# An antibody Fv against a helical surface of a YlbF/YmcA protein

A phenylalanine on one of the target's helices offers its ring to the antibody, with a histidine one turn along. The target is the control of competence regulator ComK, YlbF/YmcA, from Seinonella peptonophila, and the binder is an antibody Fv. All structures and outcomes here are computed predictions, and none has been measured at the bench.

Target sequence: MKSITLRITGDQERIAFQCLHLRKESLEVKLKEKSAAHQSMIRYEIKLINQLLIQLMGSEAQYDPMLL

Starting design: VH: EVQLQQSGGELAKPGASVKMSCKSSGYTFTKYTIHWAKQAAGAGLEWIGYITPKFDFAAYNAAFKGKATLAADKSSSTAYMAAAALTSEDSAVYYCARTEGSSLLYWGQGTTLTVSS VL: DVLMTQAPLTLPVSLGDQASISCRSSQAATDDDGDSSIEWYLQKPGQSPALLIYKVSNRFSGVPDRFSGSGSGTDFTLKISRVEAEDLGVYYCFQRWFTKMTFGGGTKLEIK

Structure prediction before any mutation:
């Protein structure tokens, strides 16, 4: 596991959240159109995005898989 | 105790706009999302979308894009739903709900919107 | 789009009867781990919806064991083994598919 520390502004943090969420939504559309084999790879990428979104919500935020 | 208190019922004319509120208490507002649902008379529940107050980020059911706008005011722990260009088809009870885990566990009492022609 | 179809739309029963409500989705209801995310909510007259069952078959805290959920893939069922007066109302199945959510059309459980 790699650990990276970024110093970012609140606006940069919000933009990172938005970009990850938009990428996830794009992948969800592709998931509806793909075979089962391709769906497995897409689901893995979505899982990684959700893990990053949880970190952006912070240690005090509750995980909400419906949101993320 | 977690509570979601919704604003009072609304009577509107076609073409008007409305803004209803959902005031949260008993938890840290910025740690959770608020979801919204519509229930027209004699119909079932329809999911509208959600707002993430921490990032002022909203996402919508495609059916409600352009109709509904979600917002949050962190200083008052209040979520808002606005709707514009109202028609009689917008007449419904509107609910806000907060998730716990993956489930819609805490619900407001509902706000009734009546759009009369 | 994912569609959730409930049957029946209205279910008249006598107290003490078994009730069975079906929910069919147009595609499998899975989360990012591949697990089914089907939930059941009850809306009693004059009240907001309340959670009964989550992840297909798990009863929420305080829900009587006469309620049971089952199913897989696209077909799911809620059963009430012995209907009581407090069980009357409208039942909704609910599917989360990543960032999208869908309620079924509802099943009204009422007295004959």
């Amino acid at each position: 596991m790699k650990s990276i520390t970024l110093r970012i502004t609140g606006d940069q943090e919000r933009i990172a959240f938005q970009c990850l969420h938009l990428r996830k939504e794009s992948l969800e559309v592709k998931l509806k159109e793909k075979s089962a084999a391709h769906q497995s790879m897409i689901r893995y990428e979505i899982k990684l995005i959700n893990q990053l979104l949880i970190q952006l919500m912070g240690s005090e935020a509750q995980y909400d898989p419906m949101l993320l | 105790e977690v509570q979601l208190q919704q604003s009072g019922g609304e009577l509107a004319k076609p073409g008007a706009s409305v803004k209803m509120s959902c005031k949260s208490s008993g938890y840290t507002f910025t740690k959770y999302t608020i979801h919204w649902a519509k229930q027209a008379a004699g119909a079932g529940l329809e999911w509208i979308g959600y707002i993430t107050p921490k990032f002022d980020f909203a996402a919508y059911n495609a059916a409600f894009k352009g109709k509904a706008t979600l917002a949050a005011d962190k200083s008052s722990s209040t979520a808002y739903m606005a709707a514009a260009a109202l028609t009689s088809e917008d007449s419904a009870v509107y609910y806000c709900a907060r998730t716990e885990g993956s489930s819609l566990l805490y619900w407001g009492q509902g706000t009734t919107l009546t759009v009369s022609s | 789009d994912v569609l959730m179809t409930q049957a029946p739309l209205t279910l008249p029963v006598s107290l003490g009867d078994q009730a069975s409500i079906s929910c069919r989705s147009s595609q499998a209801a899975t989360d990012d781990d591949g697990d089914s995310s089907i939930e059941w909510y009850l809306q009693k007259p004059g009240q907001s919806p309340a959670l009964l069952i989550y992840k297909v078959s798990n009863r929420f805290s305080g829900v009587p064991d006469r309620f049971s959920g089952s199913g897989s893939g696209t077909d799911f069922t809620l059963k009430i083994s012995r209907v009581e007066a407090e069980d009357l109302g409208v039942y909704y199945c609910f599917q989360r598919w990543f960032t999208k959510m869908t309620f079924g059309g509802g099943t009204k459980l009422e007295i004959k």

Numbering runs sequentially along each chain and follows no antibody scheme. Binder residues are marked VH or VL.

That phenylalanine is target F17, and CDR-H2 gathers around it and target H21. CDR-L3 lies against target E28 and L31, CDR-L1 faces the basic target residues R43 and K47, and CDR-H1 meets the target's C-terminal stretch.

## Around the C-terminal stretch

The first round substitutes K to R at position 31 of VH, in CDR-H1, where the lysine rests against target E60 and A61. Bearing this substitution, the binder is predicted to bind with about the same strength, so the starting design remains the running best. The arginine only grazes target M57, G58, S59 and Y63. One long, positive side chain can apparently stand in for another here.

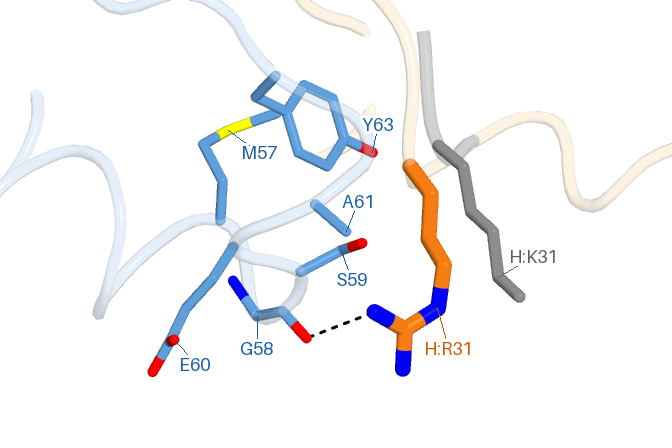
VH K to R at position 31, with the old side chain gray, the new one orange, and target M57, G58, S59, E60, A61 and Y63 blue. In every panel, a dashed line is a polar contact in that particular model; the description keeps to bonds found in a majority of the models.

Next is F to L at position 94 of VL, a CDR-L3 residue with no persistent target contact. The variant's affinity is estimated to be close to that of the running best, and it is not kept. Leucine makes no lasting contact either, which probably explains the indifference.

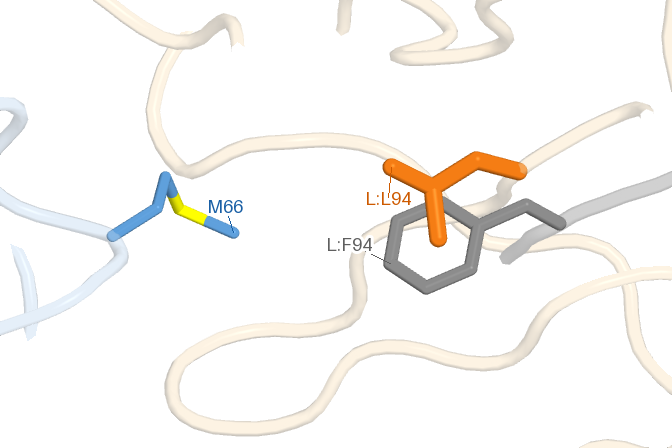
VL F to L at position 94, shown with target M66.

Round three makes G to E at position 101 of VH, where CDR-H3 brushes target Y63, D64 and P65. Predicted affinity is essentially unaltered, and glycine stays. The glutamate just reaches target Q62, while VH S102 gains a hydrogen bond to target D64 and VH Y50 loses its bond to target H21. The gain and loss may cancel.

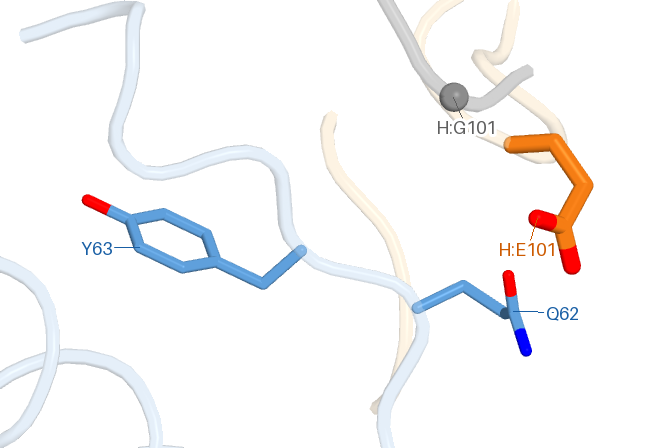
VH G to E at position 101, with target Q62 and Y63.

## The basic patch and the F17 helix

In CDR-L1, T to D at position 30 of VL replaces a threonine that hydrogen-bonds to target R43. Following this substitution, the binder is expected to bind more tightly, and it becomes the running best. The aspartate only skims target R43, and VL W97 loses its packing against target E28, so the contacts do not explain the gain. A negative charge near target R43 and K47 may help through longer-range attraction.

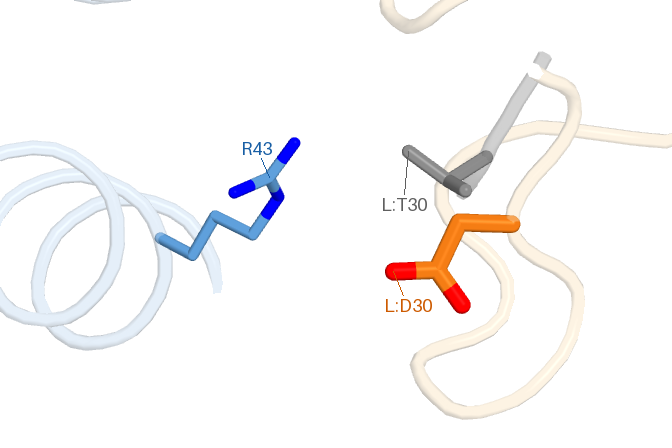
VL T to D at position 30, with target R43.

Round five puts Y to D at position 50 of VH, the CDR-H2 tyrosine that hydrogen-bonds to target H21. Taken alone, this variant is predicted to bind far less tightly than the running best, and it is dropped. No reliable pose emerges, so its contacts cannot be read. Aspartate is probably too short to replace the tyrosine's bond, and it puts a charge where a ring filled space.

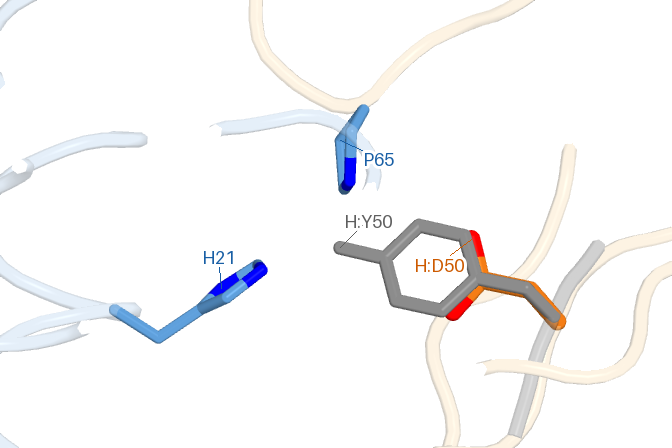
VH Y to D at position 50, with the variant laid onto the earlier design's pose beside target H21 and P65.

Back in CDR-L1, D to G at position 35 of VL removes an aspartate that hydrogen-bonds to target N50 in the running best. Adding this substitution should make little difference to binding, and it is not carried forward. Glycine holds no steady contact, while VL F98 picks up packing against target R43. Either the bond is worth little or the new packing offsets its loss.

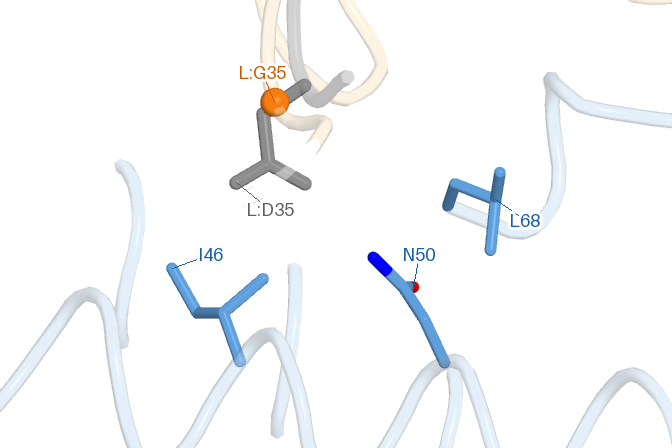
VL D to G at position 35, with target I46, N50 and L68.

Round seven makes F to L at position 55 of VH. This CDR-H2 ring nestles among target E13, R14, F17, L56 and M57, spanning two helices. With leucine there, the binder is predicted to bind much less strongly, and phenylalanine stays. The variant cannot be placed on the target with confidence. Since leucine is also hydrophobic, the likely trouble is its shorter, branched shape.

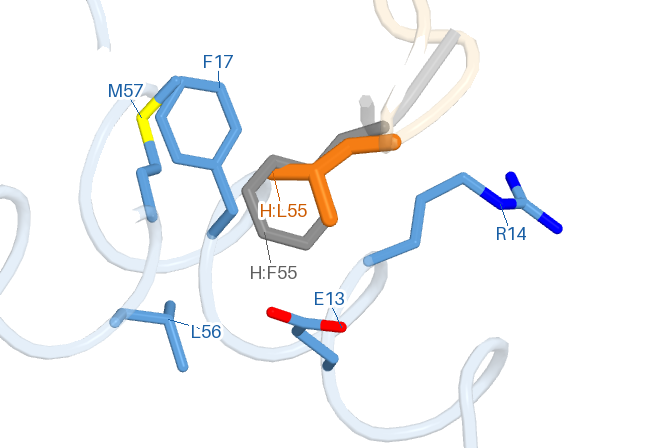
VH F to L at position 55, with target E13, R14, F17, L56 and M57.

Two residues along, F to D at position 57 of VH replaces a ring lying against target F17, Q18 and H21. The variant's affinity is estimated to be far lower than that of the running best, so it is discarded. Its pose is too uncertain to interpret. Pressing a carboxylate against target F17 would presumably strip water from the charge and give up nonpolar packing too.

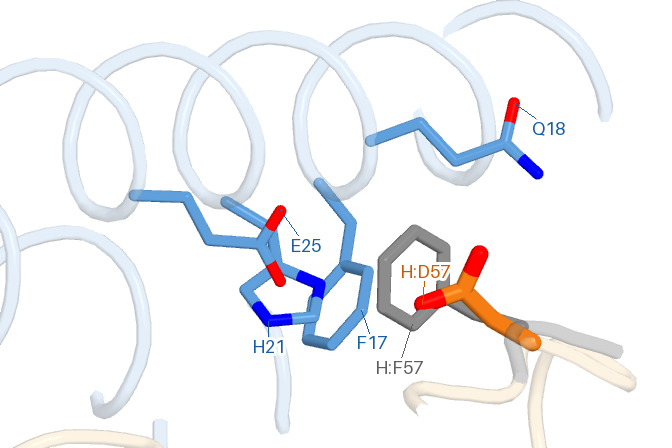
VH F to D at position 57, with target F17, Q18, H21 and E25.

## The margins of CDR-L1, CDR-H3 and CDR-H1

Round nine is D to N at position 33 of VL. This aspartate forms a salt bridge with target K47 in the starting design, but in the running best it merely grazes target R43. Predicted affinity is about the same, and aspartate is retained. Asparagine finds no stable partner, while VL D32 gains packing against target K47. With acidic neighbours all around, this particular charge seems dispensable.

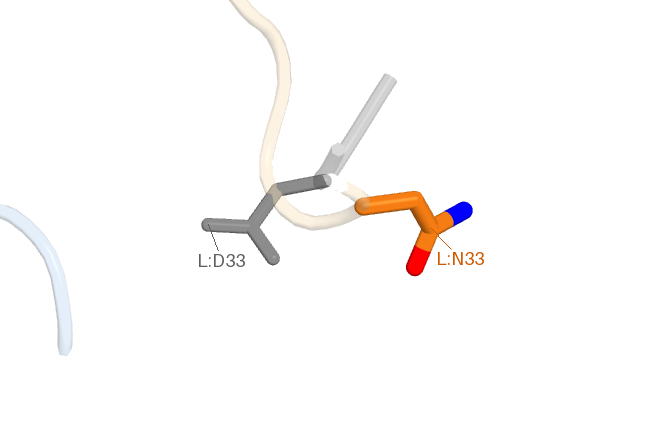
VL D to N at position 33, with the old binder laid onto the new pose and no target residue near enough to draw.

In CDR-H3, G to H at position 101 of VH replaces a glycine now in light contact with target Q62 and D64. Following the substitution, the binder is expected to bind about as tightly as the running best, which stands. Histidine brushes the same residues, and VL W97 regains packing against target E28. As glutamate is also tolerated, this position probably has spare room and little to grip.

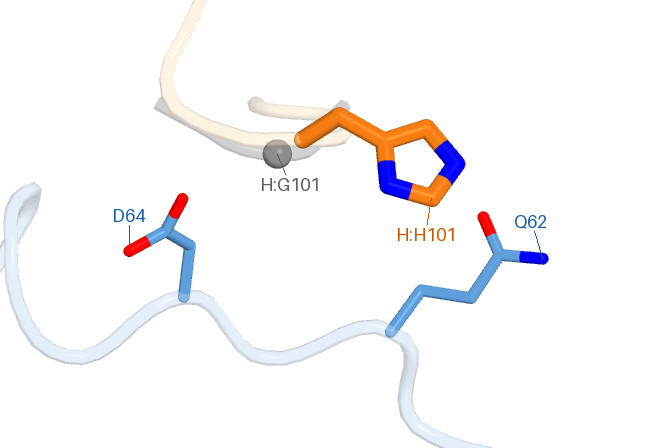
VH G to H at position 101, with target Q62 and D64.

Round eleven makes H to K at position 35 of VH, a CDR-H1 residue without a steady target contact. Taken alone, the variant may well bind as tightly as the running best, according to the prediction, and it is not kept. Lysine reaches target L67, and VH Y50 gains packing against target H21. The cost of partly burying a charge may offset those contacts.

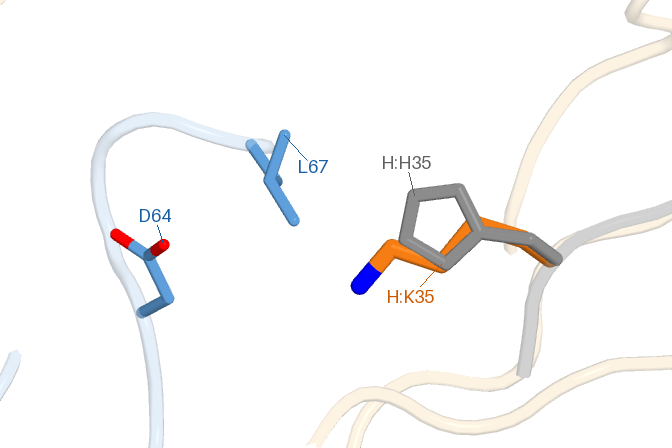
VH H to K at position 35, with target D64 and L67.

## The tip of CDR-H2

The next substitution is F to M at position 55 of VH, the ring set among target E13, R14, F17, L56 and M57. Adding it is predicted to leave binding much the same, so phenylalanine remains. Methionine packs against all the same residues. Nearby, VH T52 loses contact with target F17, and VH K54 loses its salt bridge to target E13 and its bond to the target L56 backbone. VH K31 gains a backbone hydrogen bond with target Q62, and VH K74 approaches the like charge of target R14. A flexible, unbranched methionine can probably follow the ring's reach in a way leucine cannot.

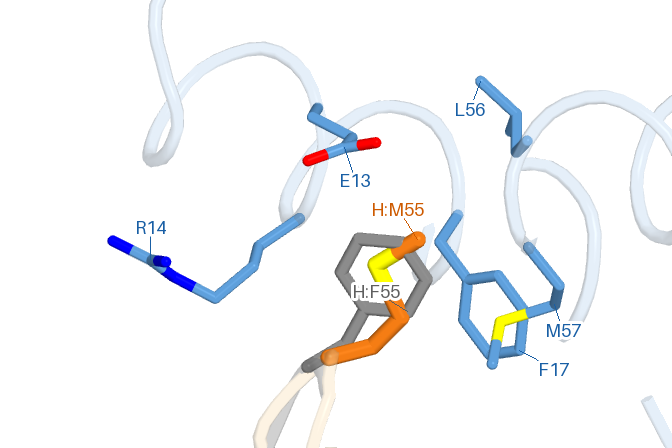
VH F to M at position 55, with target E13, R14, F17, L56 and M57.

Round thirteen makes F to V at position 57 of VH, where the ring covers target F17, Q18 and H21. Bearing valine, the binder is predicted to bind more strongly, and this is the new running best. Valine keeps those contacts. VH T33 gains a hydrogen bond to target D64, and VH H35 and VH Y50 settle against target M66, although VH K54 loses its salt bridge to target E13. Read alongside the aspartate variant, this suggests that the position needs a nonpolar side chain, and that a compact one lets its neighbours seat more closely.

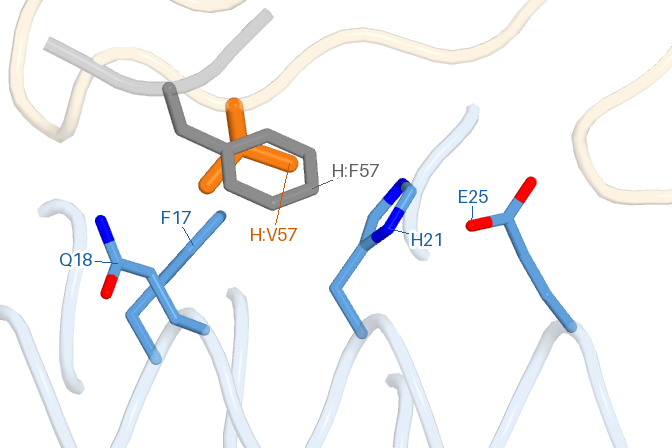
VH F to V at position 57, with target F17, Q18, H21 and E25.

## CDR-L3 and the VH contacts near the target's tail

In CDR-L3, W to I at position 97 of VL replaces an indole lying across target E28, L31 and K32. The variant's affinity is estimated to be lower than that of the running best, and tryptophan stays. Isoleucine makes no lasting contact, and the pose shifts. VH K31 trades packing against target E60 for a backbone hydrogen bond to target S59. VH K54 trades its bond to the target M57 backbone for a salt bridge with target E13, and VL R96 leaves target M66. Isoleucine probably lacks the breadth to cover this helical surface.

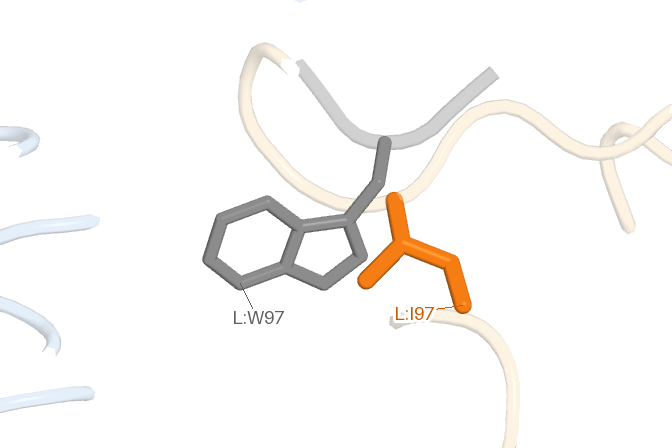
VL W to I at position 97, with the old binder laid onto the new pose and no target residue near enough to draw.

Round fifteen makes K to F at position 31 of VH, where the lysine now packs against target E60 and forms a salt bridge with it. Predicted affinity is severely compromised, and the substitution is dropped. There is no trustworthy pose to inspect. Given that arginine is tolerated, this polar edge seems to suit a flexible positive side chain much better than a rigid, uncharged ring.

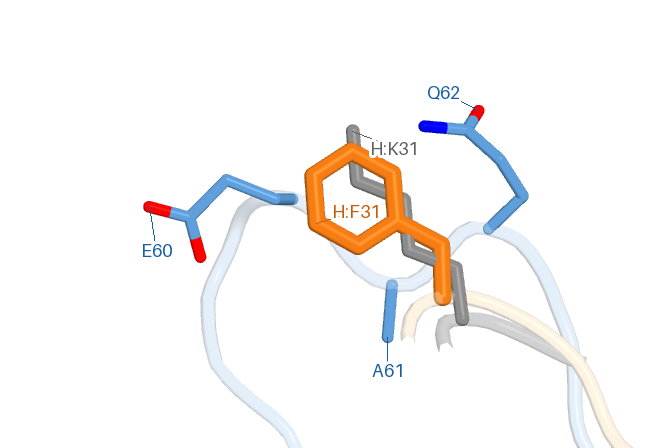
VH K to F at position 31, with target E60, A61 and Q62.

Next, Y to W at position 50 of VH replaces the tyrosine that hydrogen-bonds to target H21 and leans on target M66. Following this substitution, the binder is expected to bind less tightly, so tyrosine stays. Tryptophan packs against target H21 without the bond, and VL T99 also gains contact there. Across CDR-H2, VH T52 loses target M57, VH F55 loses target L56, and VH V57 loses target H21. The larger ring fares better than aspartate but probably pushes the loop out of place.

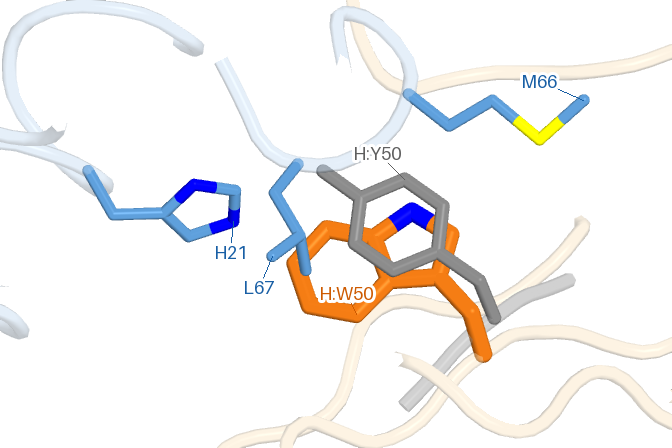
VH Y to W at position 50, with target H21, M66 and L67.

Round seventeen makes R to S at position 96 of VL, a CDR-L3 arginine resting against target M66. On its own, this substitution is predicted to make binding far tighter, and the variant becomes the running best. Serine has no steady target contact, but the pose shifts. VH K31 moves from target E60 to G58, VH K54 regains its salt bridge with target E13, and VL A28 gains a backbone hydrogen bond to target R43. VH T33 loses its bond to target D64, and VH H35 leaves target M66. The benefit looks indirect: shedding the arginine's bulk, its charge or both may let the Fv sit better against the basic patch.

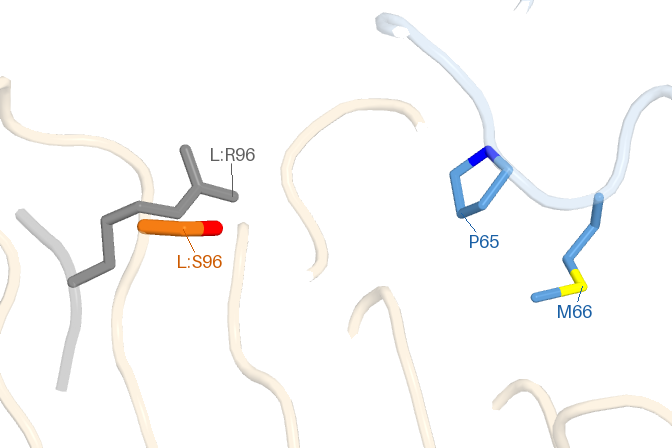
VL R to S at position 96, with target P65 and M66.

## The whole interface

The best design overall carries VL T to D at position 30, VH F to V at position 57 and VL R to S at position 96. It is predicted to bind far better than the start, and its interface is modelled with confidence.

Final design: VH: EVQLQQSGGELAKPGASVKMSCKSSGYTFTKYTIHWAKQAAGAGLEWIGYITPKFDVAAYNAAFKGKATLAADKSSSTAYMAAAALTSEDSAVYYCARTEGSSLLYWGQGTTLTVSS VL: DVLMTQAPLTLPVSLGDQASISCRSSQAADDDDGDSSIEWYLQKPGQSPALLIYKVSNRFSGVPDRFSGSGSGTDFTLKISRVEAEDLGVYYCFQSWFTKMTFGGGTKLEIK

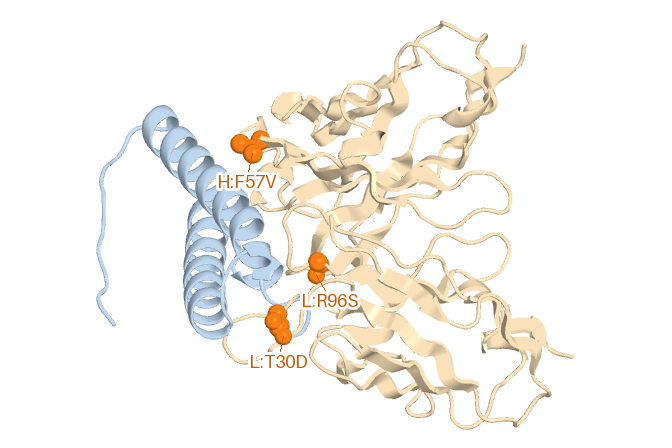
The final complex, with the target pale blue, the binder pale orange and the side chains that differ from the start as orange spheres.

Around target F17 and H21, the predictions favor a closely fitted CDR-H2: phenylalanine or methionine at VH 55, a compact nonpolar valine at VH 57, and tyrosine at VH 50 to hydrogen-bond with the histidine. At VH 31 they favor lysine or arginine.

On the VL side, they favor a broad tryptophan at VL 97, which ends up against target L31, R43 and I46, and a small serine beside it at VL 96. They also favor an acidic CDR-L1, where VL D30 pairs with target R43 and VL D32 with target K47 in the final model. VL F98 and VL T99 hold target E28, although neither they nor VL D32 are tested by substitution.

The choices to avoid, by these predictions, are aspartate at VH 50 or VH 57, tryptophan at VH 50, leucine at VH 55, phenylalanine at VH 31, isoleucine at VL 97 and the bulky arginine at VL 96.